# Reading an antibody interface on a HicA-family toxin

The surface this antibody covers is a strongly charged stretch of helix, the strands beside it and their connecting loops. It belongs to a bacterial addiction module toxin of the HicA family, and the binder is an Fv, a paired heavy and light variable domain. All structures and binding outcomes here are computed predictions, with no assay behind them.

Target sequence: MLTDSREIIRRLEREGWALVRSKGSHRQYKHPTKVGRITVAHPKKNIPPKTAADIYRQAGWPKD

Starting design: VH: QVQLVQSGAEVKKPGSSVKVSCKASGGSFSKYLISWVRQAPGQGLEWMGGIIFKYRIVNYAQKFQGRVTITADESTSTAYMELSSLRSEDTAVYYCARRAEGGGLFGLGVWGQGTTVTVSS VL: QSVLTQPPSVSEAPRQRVTISCSGSSSGVVLHSANWYQQLPGKAPKLLIYYADERPSGVSDRFSGSKSGTSASLAISGLQSEDEADYYCAALQFEPFALVFGGGTQLTVL

The predicted pose of the binder on its target:
Amino acid sequence: MLTDSREIIRRLEREGWALVRSKGSHRQYKHPTKVGRITVAHPKKNIPPKTAADIYRQAGWPKD
Amino acid sequence: QVQLVQSGAEVKKPGSSVKVSCKASGGSFSKYLISWVRQAPGQGLEWMGGIIFKYRIVNYAQKFQGRVTITADESTSTAYMELSSLRSEDTAVYYCARRAEGGGLFGLGVWGQGTTVTVSS
Amino acid sequence: QSVLTQPPSVSEAPRQRVTISCSGSSSGVVLHSANWYQQLPGKAPKLLIYYADERPSGVSDRFSGSKSGTSASLAISGLQSEDEADYYCAALQFEPFALVFGGGTQLTVL
């Protein structure tokens, strides 16, 4: 499971998620065909596991 | 060192279609957004749409919805843009561009050389 | 799509600094993801700035970007004749989801 915000963002962008808002250290992403927003604290080397799991769920990423 | 090489110039009649190819070499193709951008003579840049082949995501600018089809062939690392019902206003240079690694979804860091399409009667 | 407004032209003397503005409407345009492109005559565009203020590898630090509210700016310091080009801003519009380009700014170095 990815916990580095740079790697999470790299995967989100690769999968079609685009930055729509940035406030402080928080970035919000939206997808052209998927519902919802994903918020990522950036830069953050070690996102807490629960928060990373929530990002995975929102992005539709399988747990591995 | 990815390079995008586009098909050659075309002269078309009004009402016909054009299909421009964009072949990627020297780097990854299918997991990156490939966008199509056109530029009419003396005019600015205009985004037409894009594709991320690996995820089957295709998005079109509203202006071209219904006239443009963007596809890709992974086996040849080639993206295509087909524009139908051509008008004289469609005379332009058509570019393909790939997003830059780390540059956000729409940071177009690699560009093809452009394909001139002339629509004349 | 929403409108990104750039001045049609700017000019400045060699070795000076110029700024090029890019203003969005108050709705729909996301300047947090603003990009800037340089287009030399007869050439494809070149990405200068992404995410409003970040430079790709190989782009001179004479180019810098910023954003404030509904506006983004490109600054070019130490102007050289090689900087004469057209400059385009671009940004995400999210309803409908699209990349939007500004009208372009022609830079002249006098």
């Amino acid at each position: 499971m990815l916990t580095d915000s740079r790697e999470i963002i790299r995967r989100l962008e690769r999968e079609g998620w685009a930055l729509v808002r940035s406030k402080g250290s928080h970035r919000q992403y939206k997808h052209p065909t998927k519902v919802g927003r994903i918020t990522v604290a950036h830069p953050k080397k070690n996102i807490p596991p629960k928060t990373a799991a929530d990002i995975y769920r929102q992005a539709g990423w399988p747990k591995d | 060192q990815v390079q995008l090489v586009q098909s050659g110039a075309e002269v078309k009649k009004p009402g016909s279609s054009v299909k421009v190819s964009c072949k990627a070499s020297g780097g990854s193709f299918s997991k990156y957004l490939i966008s199509w951008v056109r530029q009419a003579p003396g005019q600015g840049l205009e985004w037409m749409g894009g594709i991320i082949f690996k995820y089957r995501i295709v998005n079109y600018a509203q202006k071209f919805q219904g006239r443009v089809t963007i596809t890709a062939d992974e086996s040849t690392s080639t993206a295509y843009m087909e524009l139908s019902s051509l008008r004289s206003e469609d005379t332009a240079v058509y570019y393909c561009a790939r997003r830059a690694e780390g540059g956000g979804l729409f940071g177009l860091g690699v560009w093809g050389q452009g394909t001139t399409v002339t629509v004349s009667s | 799509q929403s409108v990104l407004t750039q001045p049609p032209s700017v000019s400045e003397a060699p070795r000076q600094r110029v700024t090029i503005s890019c203003s969005g409407s108050s709705s729909g345009v996301v300047l947090h993801s603003a990009n800037w492109y340089q287009q030399l005559p007869g050439k494809a565009p070149k990405l200068l700035i992404y995410y409003a203020d970040e430079r790709p590898s190989g782009v001179s630090d004479r180019f810098s970007g910023s954003k404030s509210g509904t506006s983004a700016s490109l600054a070019i310091s130490g102007l050289q004749s090689e900087d004469e080009a057209d400059y385009y801003c671009a940004a995400l519009q999210f309803e409908p989801f699209a990349l939007v380009f500004g009208g372009g700014t022609q830079l002249t170095v006098l």

Binder residues carry the prefix H: for the heavy chain or L: for the light chain, and are numbered sequentially along each chain. Residues without a prefix, such as H31, are the target's.

The helix presents R10, E13, R14 and E15, which face mainly the heavy chain. The strands present A18, L19, V20, R21, S22 and R27, mainly to the light chain, with H31 and P32 in a nearby loop. Each step edits the parent, meaning the best design so far.

## Step 1. L:F94V

What impact does L:F94V have on predicted binding strength? It increases.

In CDR-L3, the phenylalanine only grazes V20 and K30, whereas valine settles against V20. Nearby, L:F97 gains contact with H31. A compact branched side chain seems to fit this small hydrophobic patch better than a large ring. The edit is carried forward.

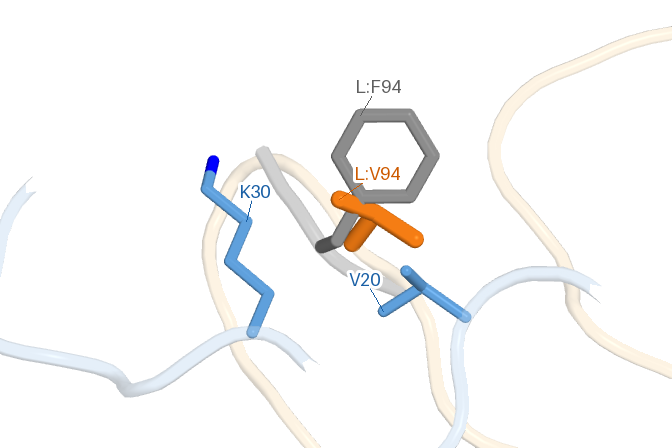
L:F94V beside V20 and K30, with the old side chain in gray, the new one in orange and target residues in blue. Here and below, any dashes link polar atoms that lie close in one sampled model; only those that persist from model to model count as bonds in the text.

## Step 2. H:G102D + H:G104P

Does H:G102D + H:G104P reduce predicted binding? Yes, by a wide margin.

Both sites are in CDR-H3. H:D102 forms a salt bridge with R10 where glycine only brushed E13, but the backbone hydrogen bond from position 104 to E13 disappears, and proline has no amide hydrogen to donate. H:R99, H:E101 and H:L105 also lose packing against E13, R10 and A18, respectively. The loop may have shifted, though neither edit can be blamed alone. The parent stays.

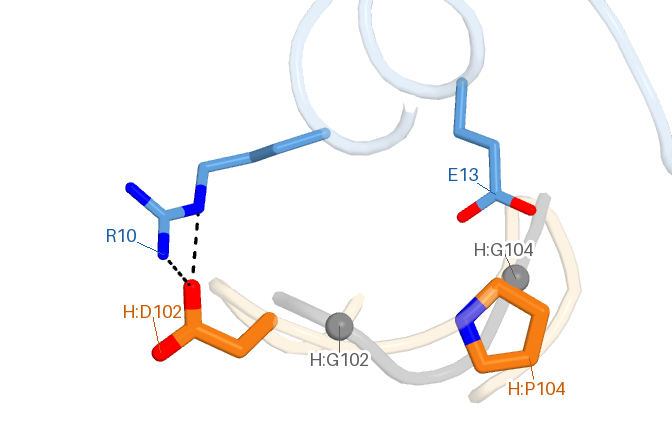
H:G102D and H:G104P with R10 and E13.

## Step 3. L:Y51E

Is L:Y51E predicted to be better, worse or a tie? Far worse.

This CDR-L2 tyrosine hydrogen-bonds to E13 and rests against both E13 and L19. With glutamate, the model cannot place the binder reliably, so there are no new contacts to read. Removing the ring and putting a negative charge beside E13 are both plausible costs. The edit is dropped.

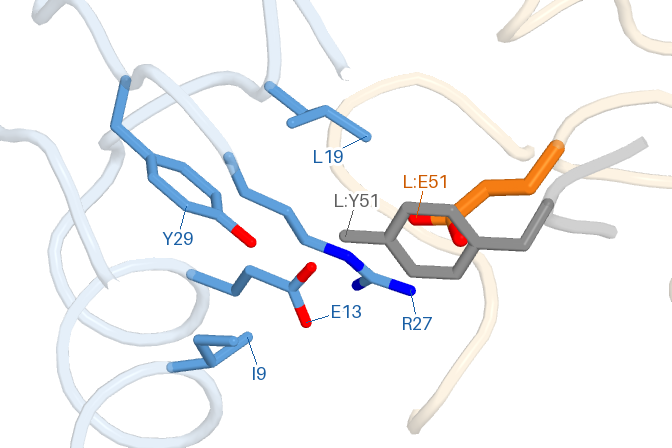
L:Y51E among I9, E13, L19, R27 and Y29.

## Step 4. H:G102D + L:V29L

Would you expect H:G102D + L:V29L to enhance affinity, reduce it or leave it alone? The prediction is a sharp reduction.

In the parent, H:G102 skims E13, and L:V29 in CDR-L1 has no consistent contact with the target. The variant yields no trustworthy bound arrangement, so contacts cannot explain the loss or divide it between the edits. Neither is kept.

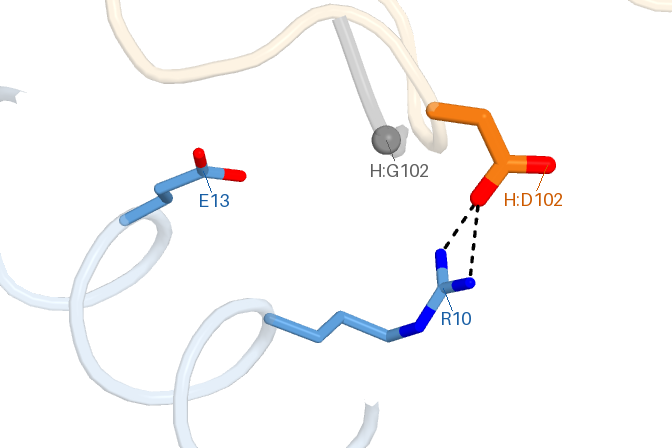
H:G102D near R10 and E13.

## Step 5. H:V58I + L:H32D

Would H:V58I + L:H32D make the modelled binding worse or better? Better.

Position 58 in CDR-H2 makes no lasting target contact with either side chain. In CDR-L1, histidine lies against R21 and S22, while aspartate keeps the S22 contact and hydrogen-bonds to its backbone. A short carboxylate suits an exposed backbone amide, making this an attractive explanation, but the edits are not tested apart. Both enter the parent.

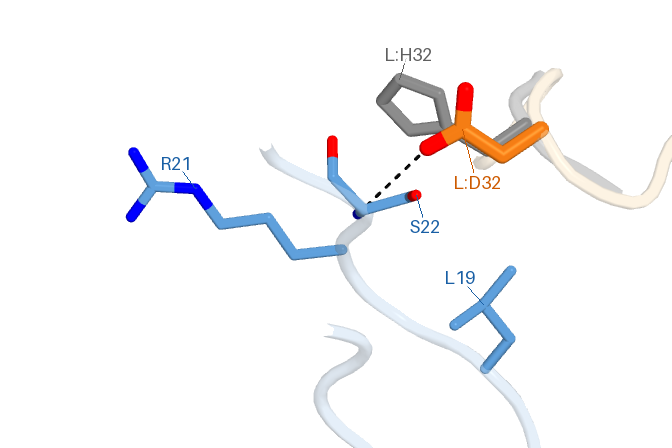
L:H32D alongside L19, R21 and S22.

## Step 6. H:L33A + H:G104P

How does predicted binding strength respond to H:L33A + H:G104P? It falls steeply.

Position 33 in CDR-H1 has no regular target contact before or after, and position 104 only grazes E13 in both designs. The changes appear elsewhere: H:R99 loses its salt bridge and packing with E13, and H:K31 moves away from the like-charged R14. Either a smaller supporting side chain or a stiffer backbone could displace CDR-H3. The parent is unchanged.

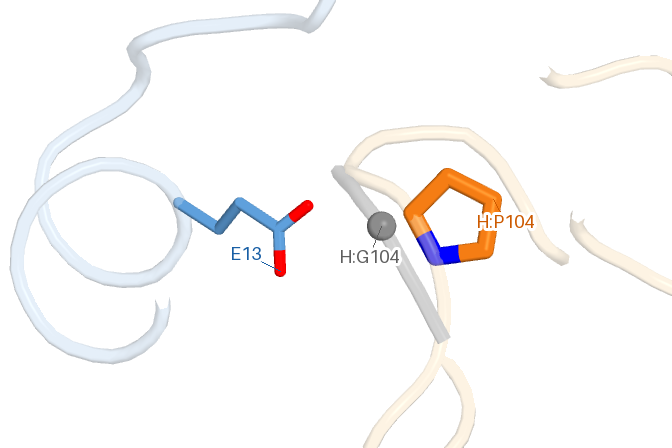
H:G104P next to E13.

## Step 7. H:Y55P + H:G104P

Is H:Y55P + H:G104P expected to weaken binding? Yes, greatly.

The CDR-H2 tyrosine lies across R14 and E15, while proline reaches only E15. H:P104 still just brushes E13, and H:E101 stops packing against R10. Every variant containing H:G104P has fared badly, which casts suspicion on it, although it has always had a partner. The pair is discarded.

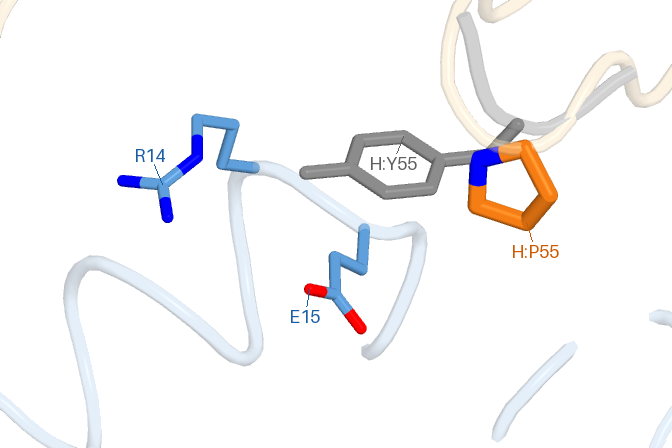
H:Y55P with R14 and E15.

## Step 8. H:G102D

Better, worse or tied: where do the predictions put H:G102D alone? Far worse.

Aspartate again trades glycine's slight contact with E13 for a salt bridge to R10. Meanwhile, L:Y51 loses packing against E13, and L:E95 loses a salt bridge to K30. These changes do not clearly account for so large a drop, but they show that an added salt bridge need not improve a design. Glycine stays for this parent.

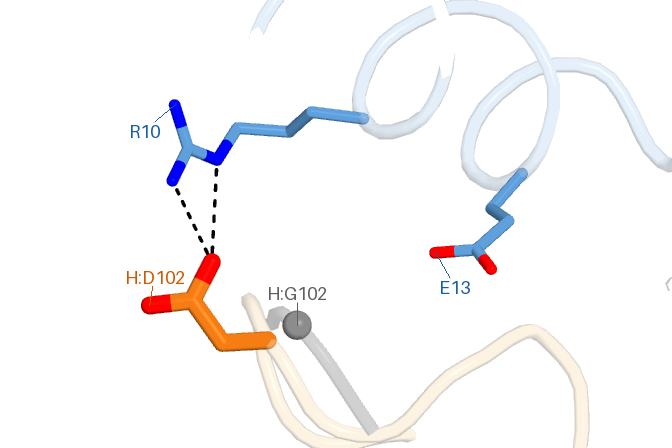
H:G102D with R10 and E13.

## Step 9. H:I52P + H:R99P

Is H:I52P + H:R99P affinity-enhancing, affinity-reducing or neutral in the model? Strongly affinity-reducing.

H:I52 in CDR-H2 lightly touches R14, E15 and G16, and H:R99 in CDR-H3 packs against E13 and pairs with its charge. Neither proline holds a target contact. H:L105 gains W17 and L:D32 gains R21, but H:E101 and L:Y51 lose packing on the helix. Removing E13's positive partner is a likely cost, and either proline could also distort its loop. Both are rejected.

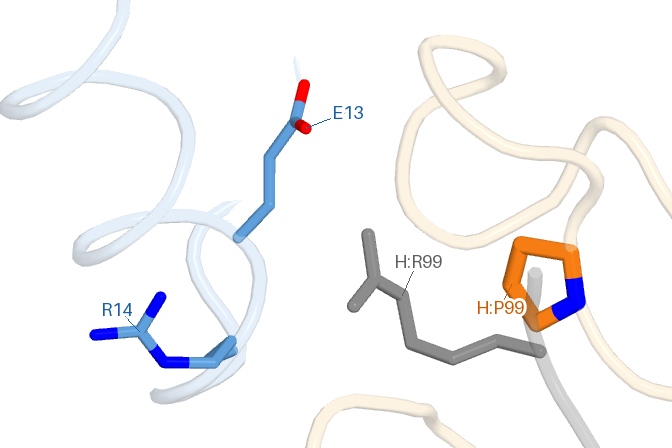
H:R99P near E13 and R14.

## Step 10. H:G103S + L:P96S

Suppose we make H:G103S + L:P96S: does predicted binding get worse or better? It gets better.

H:S103 now just reaches E13, where glycine had no stable contact. Position 96 in CDR-L3 remains without a steady target partner, and the salt bridge from L:E95 to K30 is lost. The contacts do not explain the gain, which may come from altered backbone preferences in either loop. Both serines are carried forward.

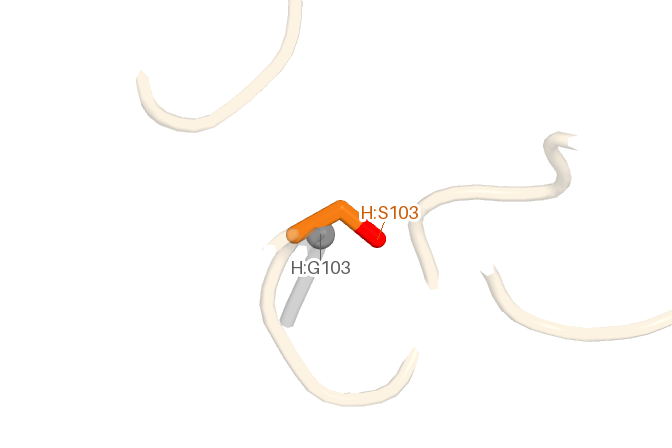
H:G103S, with no target residue close enough to be drawn.

## Step 11. H:G102N

What does H:G102N do to computed binding strength? It raises it.

Where glycine skimmed E13, asparagine hydrogen-bonds to R10. The gain comes even though H:E101 gives up its salt bridge to R10 and L:Y51 loses packing against E13. In this version of the loop, a short polar side chain appears well placed to meet the arginine. The variant becomes the parent.

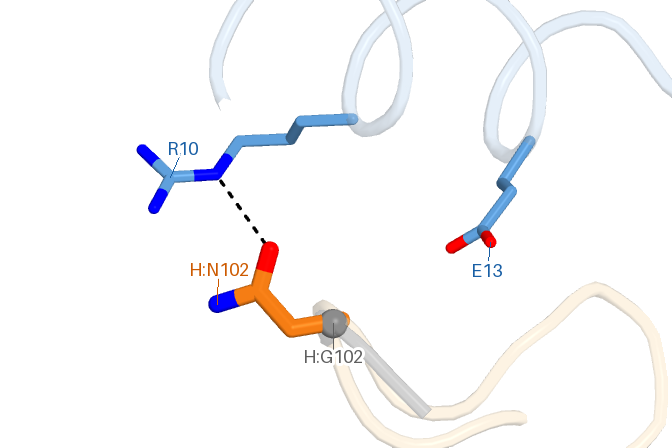
H:G102N beside R10 and E13.

## Step 12. L:S33R + L:Y51R

Does L:S33R + L:Y51R lower predicted affinity? Yes, severely.

L:S33 in CDR-L1 rests on L19, while L:Y51 hydrogen-bonds to E13 and Y29 and packs against L19 and R27. Both arginines form salt bridges with E13, and L:R33 keeps the L19 contact but sits near the positive R27. The tyrosine's other contacts vanish, and H:R99 loses its hold on E13. The new arginines may be displacing an existing partner, though their separate effects are unknown. The parent stands.

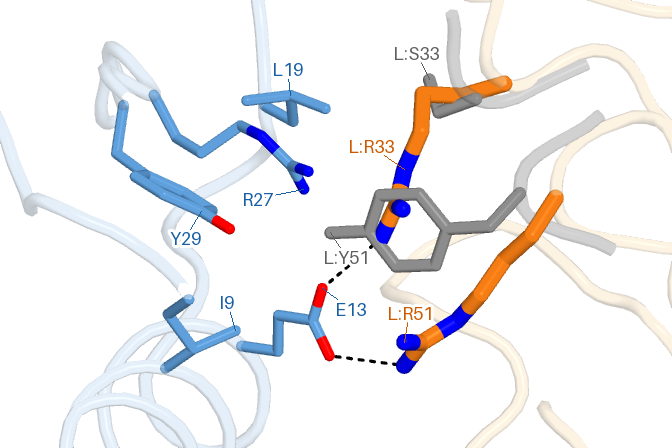
L:S33R and L:Y51R among I9, E13, L19, R27 and Y29.

## Step 13. H:E101D + L:F97W

Would you call H:E101D + L:F97W better, worse or a tie for predicted binding? Much worse.

H:E101 packs against R10 and now forms a salt bridge with R14, whereas the shorter aspartate hardly reaches R10. L:F97 in CDR-L3 nestles among A18, K30, H31 and P32; tryptophan retains only P32 and adds a hydrogen bond to the G16 backbone.

L:E95 gains salt bridges to K30 and R37, and H:L105 meets E13, but H:R99 and H:G104 let go of E13. Either edit could drive this rearrangement, and neither is kept.

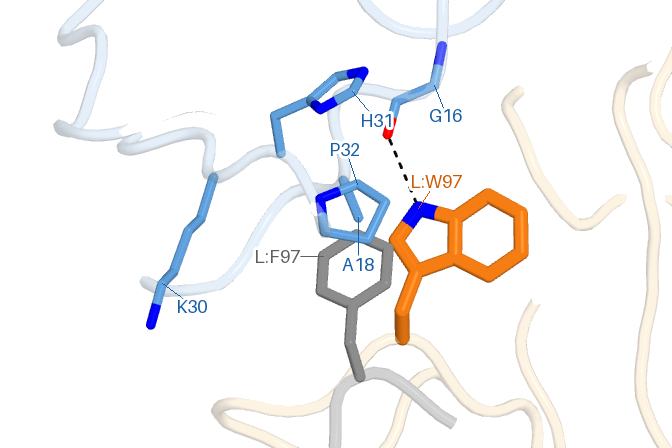
L:F97W with G16, A18, K30, H31 and P32.

## Step 14. L:F97Y

Should L:F97Y be classed as enhancing, reducing or neutral for predicted affinity? Reducing, and heavily so.

Like tryptophan, tyrosine hydrogen-bonds to the G16 backbone and keeps P32 while losing the packing on A18, K30 and H31. H:E101 regains its salt bridge to R10. Here a single added hydroxyl is enough to do the damage, perhaps by shifting the ring out of a snug seat. Phenylalanine stays.

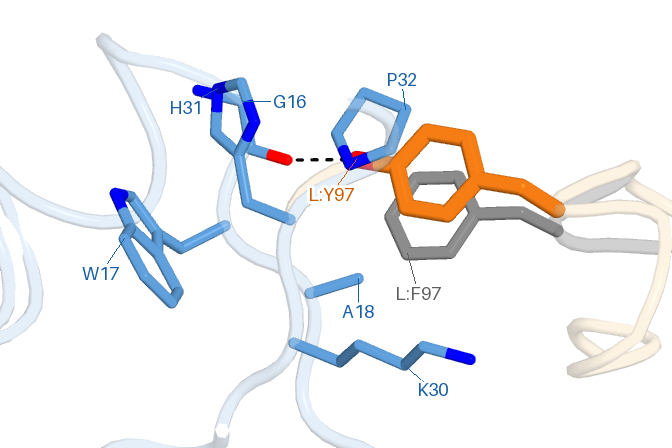
L:F97Y among G16, W17, A18, K30, H31 and P32.

## Step 15. H:Y55E

Would H:Y55E leave the binder worse or better in the predictions? Neither: it is about the same.

Glutamate loses the tyrosine's contact with R14 and stays against E15, despite their matching charges. That looks unfavorable, and the contacts do not explain the tie. The aromatic ring seems dispensable here, but with no gain the parent keeps it.

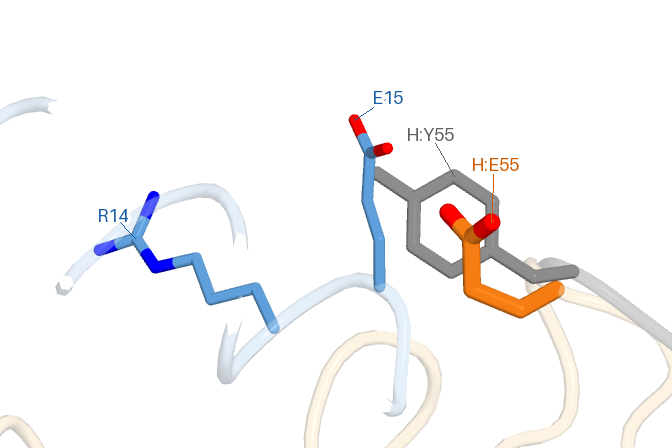
H:Y55E beside R14 and E15.

## Step 16. H:S103T + L:S33R

What is the effect of H:S103T + L:S33R on modelled binding strength? A large decrease.

Threonine loses serine's slight contact with E13, and L:R33 lies on L19 as serine did, this time without a salt bridge. H:K31 gains packing against R14, but H:E101 loses both R10 and R14, and L:D32 no longer packs against S22. Added bulk at either site could unsettle the fit. Both serines remain.

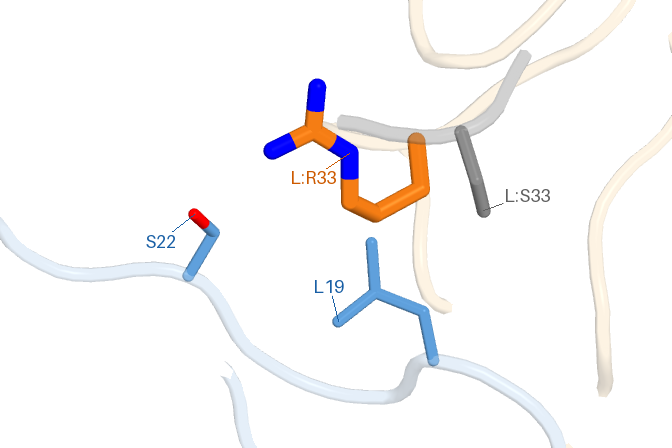
L:S33R near L19 and S22.

## Step 17. H:N102D

Does H:N102D reduce predicted binding? No, it holds at about the same level.

The hydrogen bond to R10 becomes a salt bridge, and L:Y51 recovers its packing against E13. Compare step 8, where aspartate at this position was very costly. The design has since acquired H:G103S + L:P96S, so tolerance for the charge probably depends on the surrounding loops. Asparagine is retained.

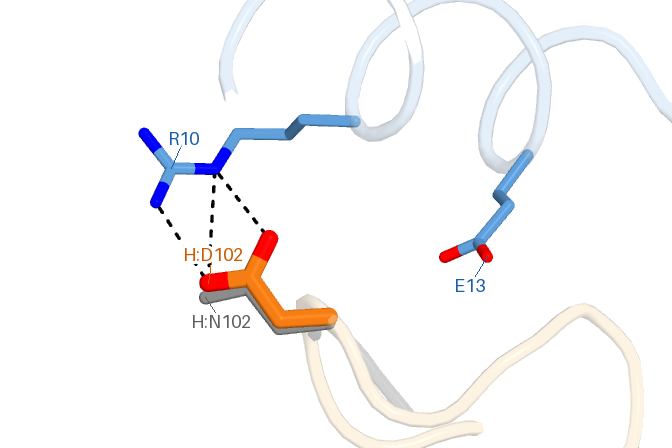
H:N102D with R10 and E13.

## Step 18. H:S103D

Do the predictions make H:S103D better, worse or a tie? Considerably worse.

Serine grazes E13, while aspartate finds no steady partner. H:R99 loses packing against E13, H:G104 loses its backbone hydrogen bond to E13, and L:Y51 loses its hydrogen bond to Y29, although H:K31 gains contact with R14. A negative charge so near E13 may push the loop out of position. The edit is not adopted.

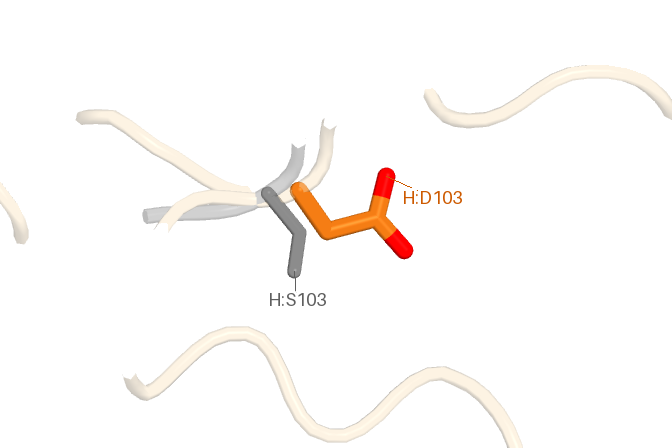
H:S103D, with no target residue near enough to show.

## The best design and what the target wants

The best design is the parent from step 11, carrying H:V58I + H:G102N + H:G103S + L:H32D + L:F94V + L:P96S. It is predicted to bind far better than the start, with a confidently modelled interface.

Final design: VH: QVQLVQSGAEVKKPGSSVKVSCKASGGSFSKYLISWVRQAPGQGLEWMGGIIFKYRIINYAQKFQGRVTITADESTSTAYMELSSLRSEDTAVYYCARRAENSGLFGLGVWGQGTTVTVSS VL: QSVLTQPPSVSEAPRQRVTISCSGSSSGVVLDSANWYQQLPGKAPKLLIYYADERPSGVSDRFSGSKSGTSASLAISGLQSEDEADYYCAALQVESFALVFGGGTQLTVL

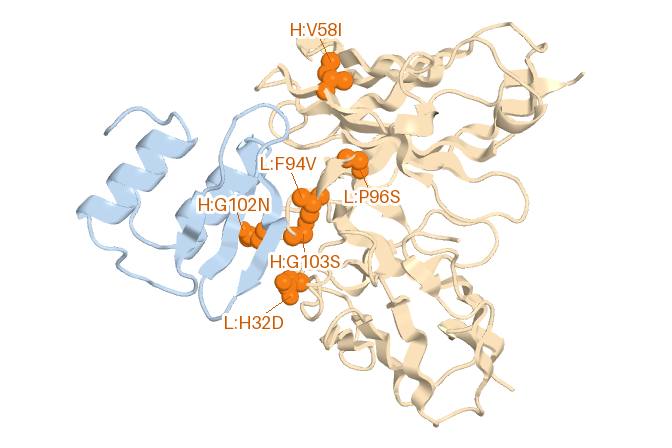
The whole final complex, with the target in pale blue, the binder in pale orange and the side chains that differ from the start as orange spheres.

On the helix, the predictions favor keeping E13 surrounded by the positive H:R99, the backbone of H:G104 and the hydroxyl of L:Y51, whose ring also covers L19 and R27. R10 and R14 are served by the long acidic H:E101, with a short polar partner for R10 at H:102. Asparagine is the safer choice there, since aspartate is tolerated only in the later design. Serine suits H:103, while H:55 accepts tyrosine or glutamate.

Along the strands, the predictions favor close nonpolar fits: valine at L:94 against V20, and phenylalanine at L:97 among A18, K30, H31 and P32. Aspartate at L:32 meets the S22 backbone, although its benefit is seen only as part of a pair.

They argue against acids at L:51 or H:103, near E13, and against a larger or more polar ring at L:97. Prolines at H:99 or H:104 and arginines at L:33 or L:51 are also suspect, though tested only in combinations. Above all, the predictions give little reward for a new salt bridge or hydrogen bond that comes at the expense of the fit around E13 or L:F97.